# Nanobody mutations against a Lactiplantibacillus HicB antitoxin

The target is a HicB family antitoxin from a type II toxin-antitoxin system of Lactiplantibacillus, possibly a single domain of it.

Target sequence: MKHDLAIYPAIFEPTDGLIMVSFPDVPAVHTFGDNDVEATLMATDALALALYGESRPKPSAVADVQLKANQYLVMITVDMDEARRKITRPTVRKNVTIPADLEILARKQGLNFSEVLTKALRTQLHA

Starting nanobody: QVQLQESGGGLVQAGGSLRLSCAASGTLSSKDSMGWYRQAPGKQREWVAGIKSDGKSAYADFVKGRFTISRDNAKNTVFLQMNSLKPEDTAVYYCNRMGSPDGLEYVPWGKGTQVTVSS

The predicted pose of the binder on its target:
Amino acid sequence: MKHDLAIYPAIFEPTDGLIMVSFPDVPAVHTFGDNDVEATLMATDALALALYGESRPKPSAVADVQLKANQYLVMITVDMDEARRKITRPTVRKNVTIPADLEILARKQGLNFSEVLTKALRTQLHA
Amino acid sequence: QVQLQESGGGLVQAGGSLRLSCAASGTLSSKDSMGWYRQAPGKQREWVAGIKSDGKSAYADFVKGRFTISRDNAKNTVFLQMNSLKPEDTAVYYCNRMGSPDGLEYVPWGKGTQVTVSS
Repeated sequence: MKHDLAIYPAIFEPTDGLIMVSFPDVPAVHTFGDNDVEATLMATDALALALYGESRPKPSAVADVQLKANQYLVMITVDMDEARRKITRPTVRKNVTIPADLEILARKQGLNFSEVLTKALRTQLHA
Repeated sequence: QVQLQESGGGLVQAGGSLRLSCAASGTLSSKDSMGWYRQAPGKQREWVAGIKSDGKSAYADFVKGRFTISRDNAKNTVFLQMNSLKPEDTAVYYCNRMGSPDGLEYVPWGKGTQVTVSS
């Protein structure tokens, strides 16, 4: 079974206390993080959003990516099946009743009830 | 769900200044990095500037030194102060999230705000 993976070289560049990220093949995608791990997570999310619903450019070969002295290459992989599921999943309205004390506390913390419920359901259902 | 509304554009002479605003409604996380993008007629949308939740910012090479991005997390609003404007800066300007370390969430593009710089 094969996942629909989109894999593109990213250029990472440390500067001014950040790791800057750009994509030679997807010029609109720029992001950054405080370190390599955060920059990678940001790059993965930003790339997925940019590719969603678009024709995908051919990825550059690693050997063809030009790097300056302070740059390094990181291959970024996006699971496009997961991206499509998250974006295109239909939602329905459900009326629910919850304890009043929880409602008050949740509103004080600014919780989004739909997000909390969706997350809990996914965990319970292993979805 | 999340809706983005850009404002503050207009017509200005070269060398002038504008301040753009981006208001977000809905469930957009205050931890998301936010960006400004622009699109001139017949061209692809390109990244202009970005800002993290903690205020750290980054800029495309063509606007560095002229534009300043800032945010007000309490109001879910992002700003772009544009100084020393050039005719090349003429475009529709959009805001959107630049990604999140916590995961993927699609945010539809707003209508944008037109910036026109006359020579």

The starting site spans target strand residues Leu18, Met20, Thr31 and Phe32, acidic Asp34, Glu38 and Asp45, and a patch around Leu49 and Ile87. The nanobody engages it mainly through CDR2 and CDR3.

All structures and outcomes here are computed, and none has been tested experimentally. Numbering is sequential along each chain, without an antibody scheme. Every mutation is in the binder, and each candidate is compared with the parent, the best design so far.

## p.Ser33Leu, p.Ala58Met

Ser33 (CDR1) grazes target Phe32 and Met42, while Ala58 (CDR2) packs against Met20 and Phe32. Predicted binding is enhanced, and this candidate becomes the parent. Leu33 rests on target Thr31 and Phe32, and Met58 extends to Thr15 and Leu18. Larger nonpolar side chains probably cover the strands better.

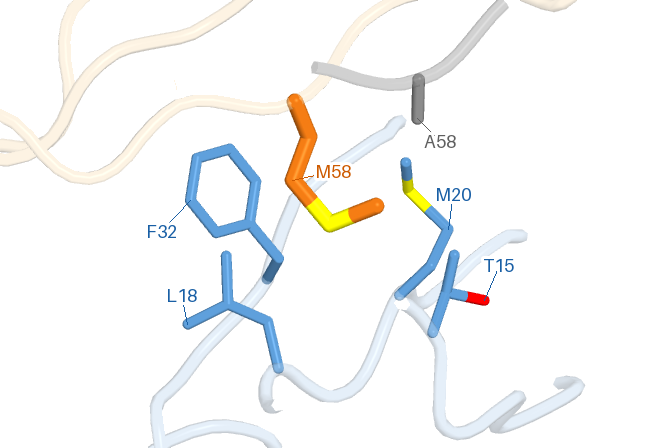
p.Ala58Met near target Thr15, Leu18, Met20 and Phe32, with the old side chain gray, the new one orange and target residues blue. Here and below, any dashes link polar atoms that lie close in one sampled model; the description keeps to bonds found in a majority of the models.

## p.Leu104Gly, p.Glu105Arg

In CDR3, Leu104 lies against target Asp45 and Glu105 has no steady partner. The pair is predicted to make binding neither tighter nor looser, so the parent stays. Gly104 hydrogen-bonds to Asp45 through its backbone, perhaps offsetting the lost packing, and Arg105 brushes target Leu49.

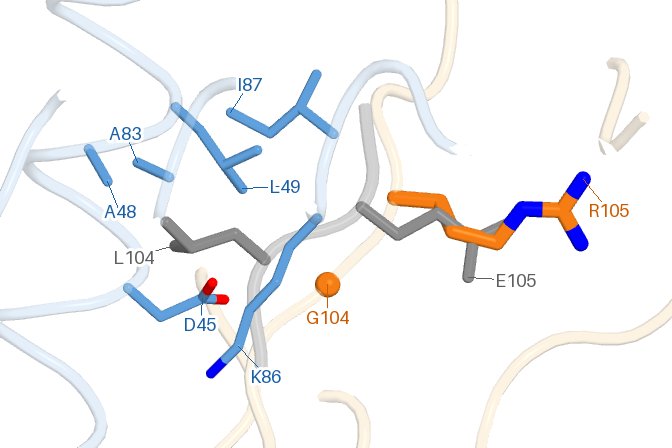
p.Leu104Gly and p.Glu105Arg with target Asp45, Leu49 and Ile87.

## p.Thr27Leu, p.Lys52Phe

Thr27 (CDR1) makes no steady contact. Lys52 (CDR2) packs on target Phe32 and forms salt bridges with Asp34 and Glu38. The variant is expected to bind far less tightly than the parent. The pose moves, Leu27 remains unengaged and Phe52 keeps only the packing. Losing the charge pairs plausibly unsettles this pose.

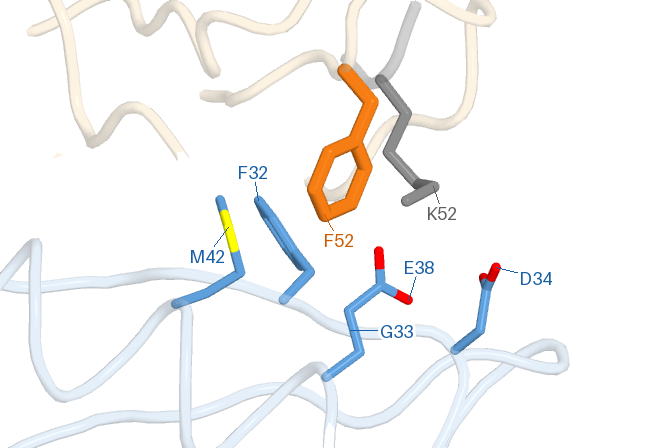
p.Lys52Phe with target Phe32, Asp34 and Glu38.

## p.Lys52Glu, p.Gly99Asp

Lys52 holds those same salt bridges, and Gly99 (CDR3) skims target Met42 and Asp45. Modelled affinity is sharply down. In a shifted pose, Glu52 loses contact and Asp99 meets Met42. Both add negative charge near an acidic surface, so repulsion is a likely cause.

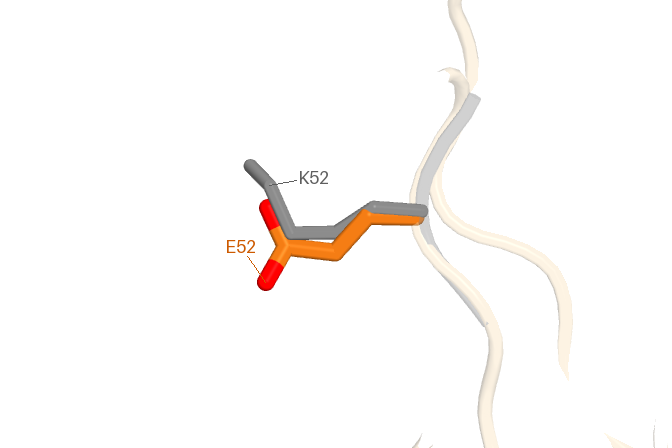
p.Lys52Glu, with the old binder laid onto the new pose and no target residue close enough to draw.

## p.Leu33Glu, p.Ser100Ile, p.Pro101Lys, p.Asp102Tyr

Leu33 covers target Thr31 and Phe32. In CDR3, Ser100 has a backbone hydrogen bond to target Asp45, Pro101 packs on Met42 and Asp102 is free. Predicted binding is greatly diminished. Glu33 keeps Phe32 and Ile100 meets Asp45 and Leu49, but Lys101 and Tyr102 find no partner. The pose shifts and binder Lys52 loses both salt bridges, which may contribute.

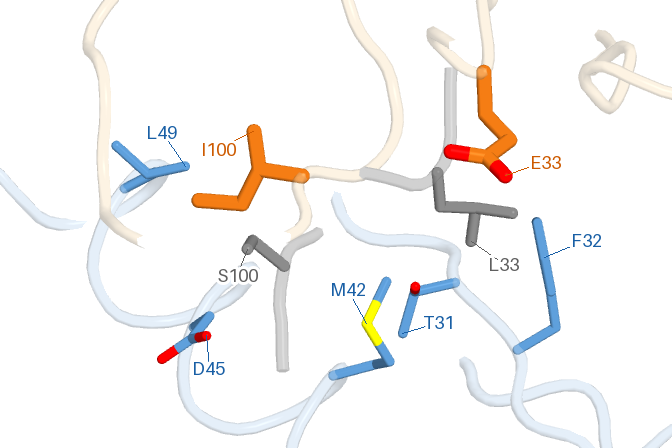
p.Ser100Ile and p.Leu33Glu with target Phe32, Asp45 and Leu49.

## p.Gly99Ser, p.Tyr106Leu

Gly99 lightly touches target Met42 and Asp45, and Tyr106 (CDR3) leans on Ile87. Predicted affinity is about unchanged, and the parent is kept. Ser99 hydrogen-bonds to target Thr31 and the Met42 backbone, while Leu106 adds target Tyr52. Binder Leu33 and Met98 lose their Thr31 contacts, possibly cancelling the gains.

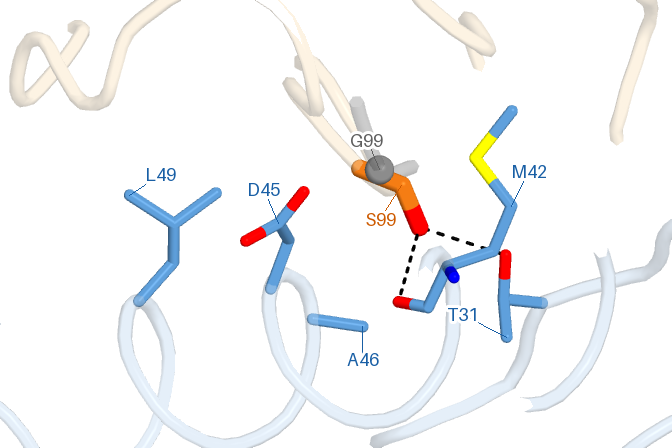
p.Gly99Ser with target Thr31, Met42 and Asp45.

## p.Ser30Arg, p.Ser57Asp

Binder Ser30 (CDR1) has no steady contact, and Ser57 (CDR2) grazes target Leu18 and Phe32. The variant should bind about as well as the parent in the model, and is not adopted. Neither replacement gains a partner, suggesting these peripheral positions tolerate charge.

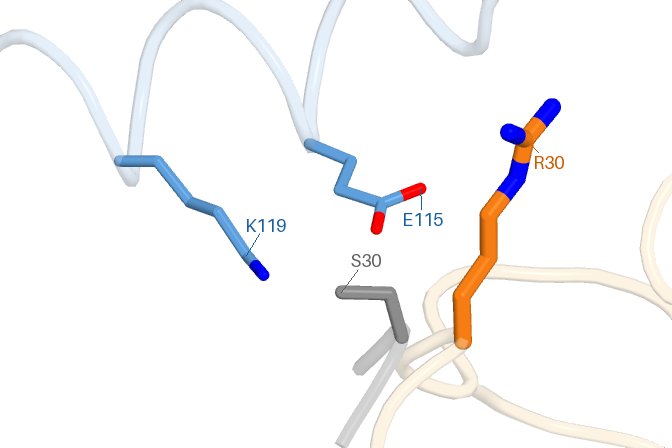
p.Ser30Arg with target Glu115 and Lys119.

## p.Ile51Pro, p.Met58Ala, p.Pro101Val, p.Glu105Arg

Ile51 (CDR2) brushes target Phe32, Met58 covers Thr15, Leu18, Met20 and Phe32, Pro101 packs on Met42, and Glu105 is free. Computed affinity is up, making this the new parent.

Pro51, Ala58, Val101 and Arg105 only graze the target, at Phe32, His30, Met42 and Leu49 respectively. The pose shifts: framework Tyr37 packs on target Ala28, and framework Gln44 meets Pro27 and hydrogen-bonds to the Asp25 backbone. These contacts may help, but they also arise with p.Lys52Glu and p.Gly99Asp, so cannot alone explain the gain.

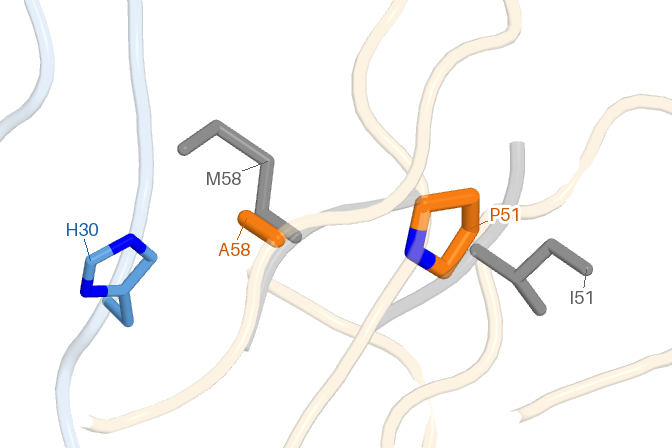
p.Met58Ala and p.Ile51Pro with target His30, the old binder laid onto the new pose.

## p.Met98Ser, p.Ser100Pro

Met98 (CDR3) rests on target His30, while Ser100 now just skims Met42, Asp45 and Leu49. Predicted binding is enhanced, and both mutations carry forward. Ser98 barely reaches His30, but Pro100 packs on target Phe32 and Met42. Binder Gly99 gains backbone hydrogen bonds to His30 and Thr31. A smaller residue before it and a rigid one after may seat it against the strand.

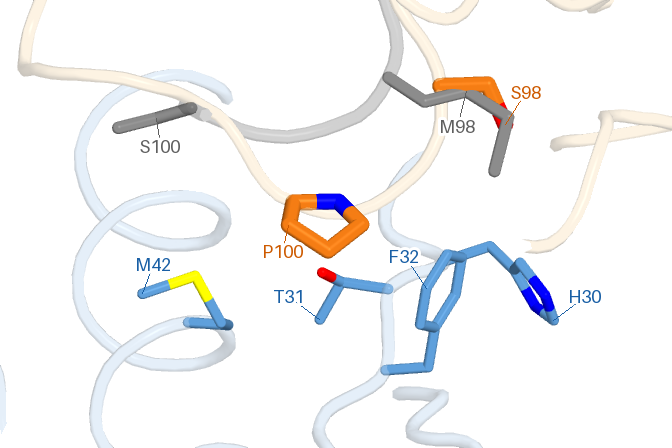
p.Ser100Pro and p.Met98Ser with target His30, Phe32 and Met42, the old binder laid onto the new pose.

## p.Asp32Asn, p.Pro100Ser, p.Val101Arg, p.Leu104Gly

Binder Asp32 (CDR1) is free. Pro100 contacts target Phe32 and Met42, and Val101 contacts Asp45 and Leu49. Leu104 now packs on target Asp45, Leu49, Lys86 and Ile87 and pairs backbones with Thr88. The set is predicted to give a far looser binder. Arg101 meets Met42, but Ser100 and Gly104 hardly touch, the pose moves and Gly99 loses its bonds. Stripping away nonpolar packing probably unseats CDR3.

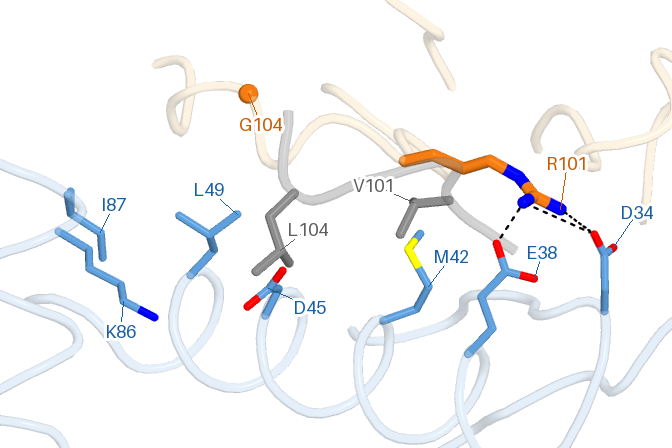
p.Val101Arg and p.Leu104Gly with target Met42, Asp45, Leu49 and Ile87.

## p.Pro100Arg, p.Pro108Gly

Pro100 sits on target Phe32 and Met42, and Pro108 (CDR3) on target Pro90. The variant is expected to bind much less tightly, and no reliable pose emerges. Removing both prolines may cost rigidity as well as packing.

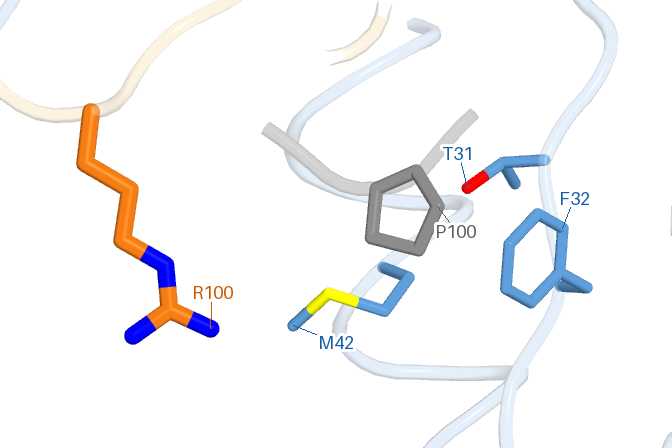
p.Pro100Arg with target Phe32 and Met42, laid onto the parent's pose.

## p.Gly99Lys, p.Tyr106Phe

Gly99 bonds through its backbone to target His30 and Thr31. Tyr106 packs on target Tyr52 and Arg89 and pairs backbones with Thr88. Modelled affinity is down. Lys99 reaches target Phe32 and Met42 and forms a salt bridge with Glu38, while Phe106 packs on Leu49, Tyr52 and Ile87. Both lose their backbone bonds, which the new contacts apparently cannot replace.

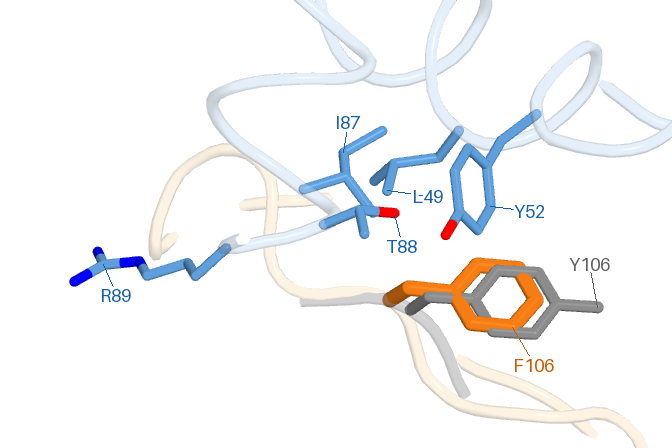
p.Tyr106Phe with target Leu49, Tyr52, Ile87 and Thr88.

## p.Pro100Tyr, p.Arg105Leu

Pro100 packs on target Phe32 and Met42, and Arg105 brushes Leu49 and Thr88. Predicted binding is diminished. Tyr100 keeps both partners, Leu105 packs on Thr88, and binder Val101 trades Leu49 for Ala46. The contacts do not clearly explain the loss, though proline's backbone constraint may matter.

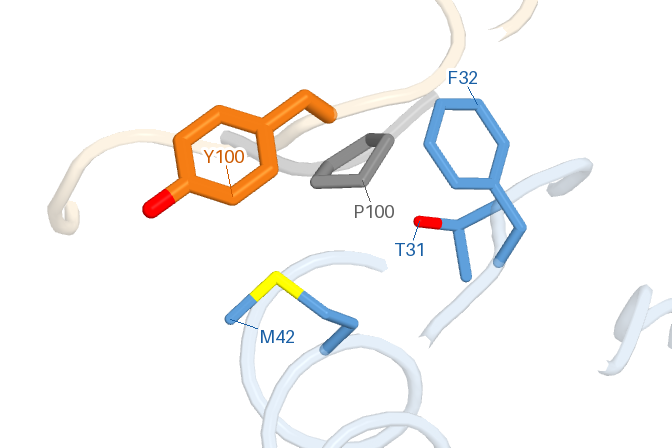
p.Pro100Tyr with target Thr31, Phe32 and Met42.

## p.Leu104Ile, p.Pro108Glu

Leu104 lies among target Asp45, Leu49, Lys86 and Ile87, and Pro108 rests on Pro90. The pair is predicted to loosen binding greatly, leaving no dependable pose. Isoleucine's earlier branching may fit poorly, or glutamate may spoil the proline contact.

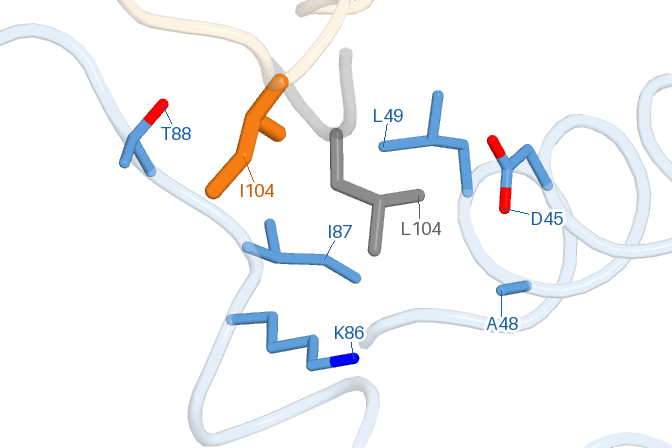
p.Leu104Ile with target Leu49, Ile87 and Thr88, laid onto the parent's pose.

## p.Pro51Thr, p.Arg97Gly, p.Arg105Lys, p.Tyr106Trp

Pro51 grazes target Phe32, and Arg97 (CDR3) and Arg105 graze Leu49. Tyr106 engages target Tyr52, Thr88 and Arg89. The variant should bind far less tightly in the model. Thr51 and Lys105 remain marginal, Gly97 loses contact and Trp106 packs only on target Ile87. The pose shifts, and lost framework contacts with target Asp25, Pro27 and Ala28 probably contribute.

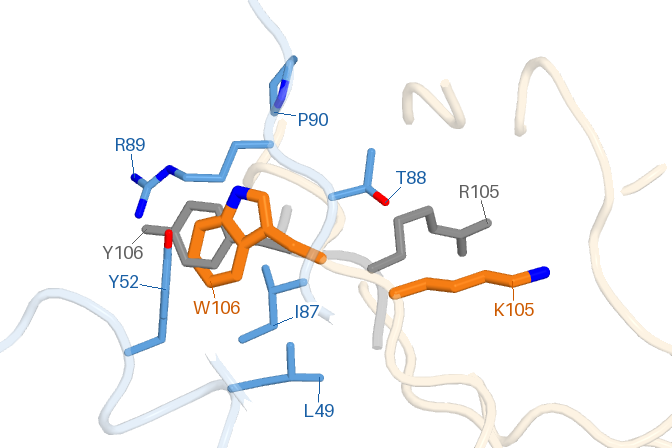
p.Tyr106Trp and p.Arg105Lys with target Leu49, Tyr52 and Ile87.

## p.Gly99Leu, p.Val101Ile

Gly99 hydrogen-bonds to target His30 and Thr31, and Val101 packs on Asp45 and Leu49. Computed affinity falls steeply. Leu99 meets target Met42 but forfeits the bonds, Ile101 disengages and binder Pro100 leaves Phe32. The added bulk likely pushes the loop out of place.

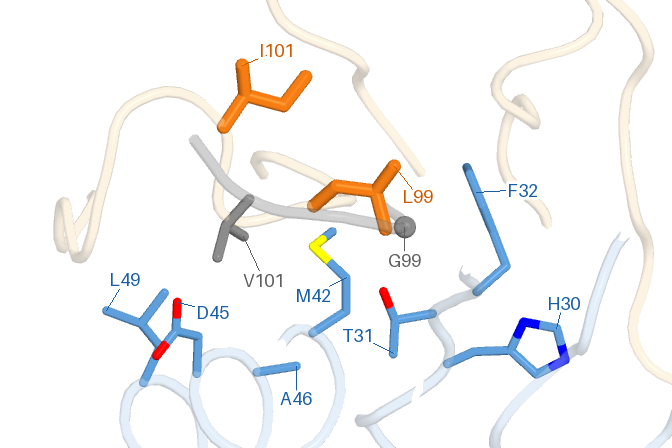
p.Gly99Leu and p.Val101Ile with target His30, Thr31, Met42 and Leu49.

## p.Ser53Arg, p.Pro100Thr, p.Gly103Asn, p.Leu104Gly

Ser53 (CDR2) and Pro100 both touch target Phe32, Gly103 (CDR3) skims Leu49, and Leu104 covers the Leu49 and Ile87 patch. Predicted binding is greatly diminished, with no credible pose. Losing two nonpolar anchors is a plausible cause, though neither is tested alone.

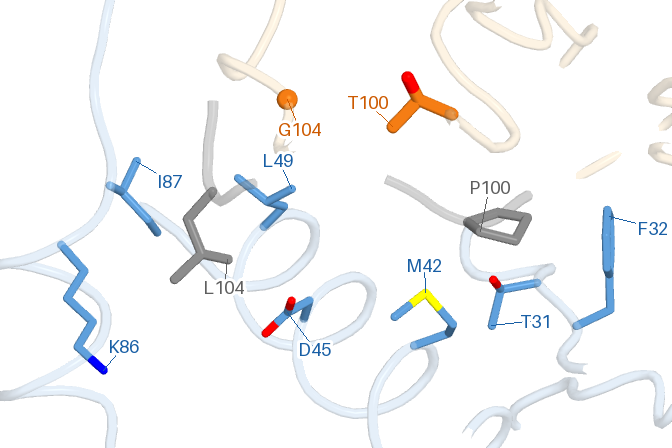
p.Leu104Gly and p.Pro100Thr with target Phe32, Met42, Leu49 and Ile87, laid onto the parent's pose.

## p.Arg97Gly, p.Pro100Ser, p.Gly103Ala, p.Leu104Ile

Arg97 and Gly103 lightly touch target Leu49, while Pro100 packs on Phe32 and Met42 and Leu104 on the patch around Ile87. The set is predicted to make a much looser binder. The model cannot place it confidently, perhaps because both anchors change again.

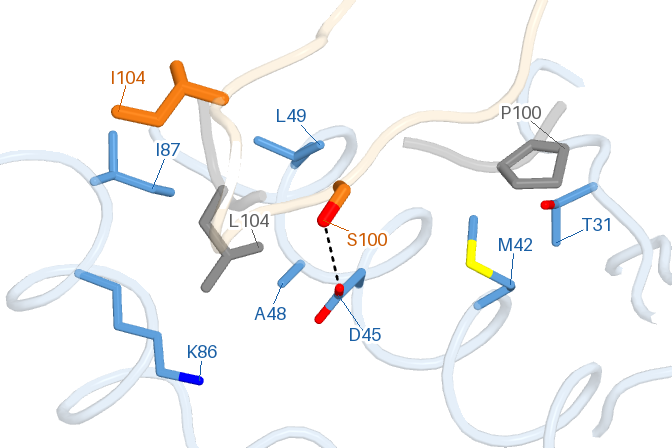
p.Leu104Ile and p.Pro100Ser with target Met42, Leu49 and Ile87.

## The resulting design and what the target favors

The overall best is the candidate that introduces p.Met98Ser and p.Ser100Pro. It also carries p.Ser33Leu, p.Ile51Pro, p.Pro101Val and p.Glu105Arg, with position 58 back to alanine. Its interface is modelled confidently, and its predicted binding is far better than the starting nanobody's.

Final sequence: QVQLQESGGGLVQAGGSLRLSCAASGTLSSKDLMGWYRQAPGKQREWVAGPKSDGKSAYADFVKGRFTISRDNAKNTVFLQMNSLKPEDTAVYYCNRSGPVDGLRYVPWGKGTQVTVSS

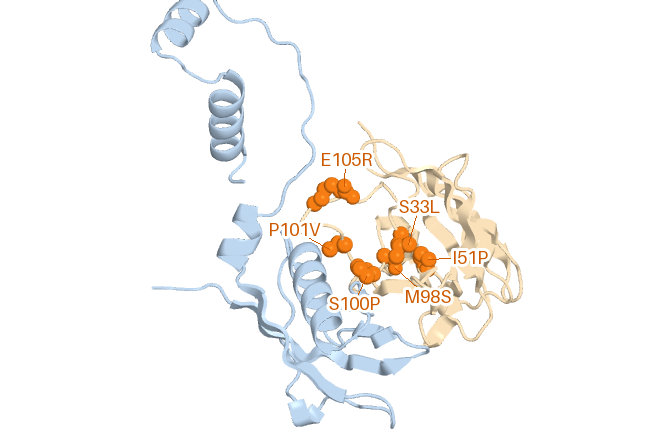
The final complex, with the target pale blue, the binder pale orange and side chains that differ from the start as orange spheres.

The predictions favor a CDR3 that combines backbone hydrogen bonds with compact nonpolar packing. Glycine at binder position 99 lies along target His30 and Thr31, proline at 100 covers Phe32 and Met42, and valine at 101 meets Asp45 and Leu49. Leucine at 104 and tyrosine at 106 pack around target Ile87 and Tyr52 while bonding to the Thr88 backbone, and proline at 108 meets Pro90.

Outside CDR3, framework Tyr37 and Gln44 through Trp47 hold the target loop around Pro27 and Ala28, and binder Asp61 pairs with target Lys68. Binder Lys52 ends up against target Leu18 and Met20.

The predictions disfavor bulk at binder position 99, added negative charge facing the acidic surface, and replacing Lys52, Pro100 or, in the final pose, Leu104. Every candidate combines mutations, so these single-position preferences remain inferences.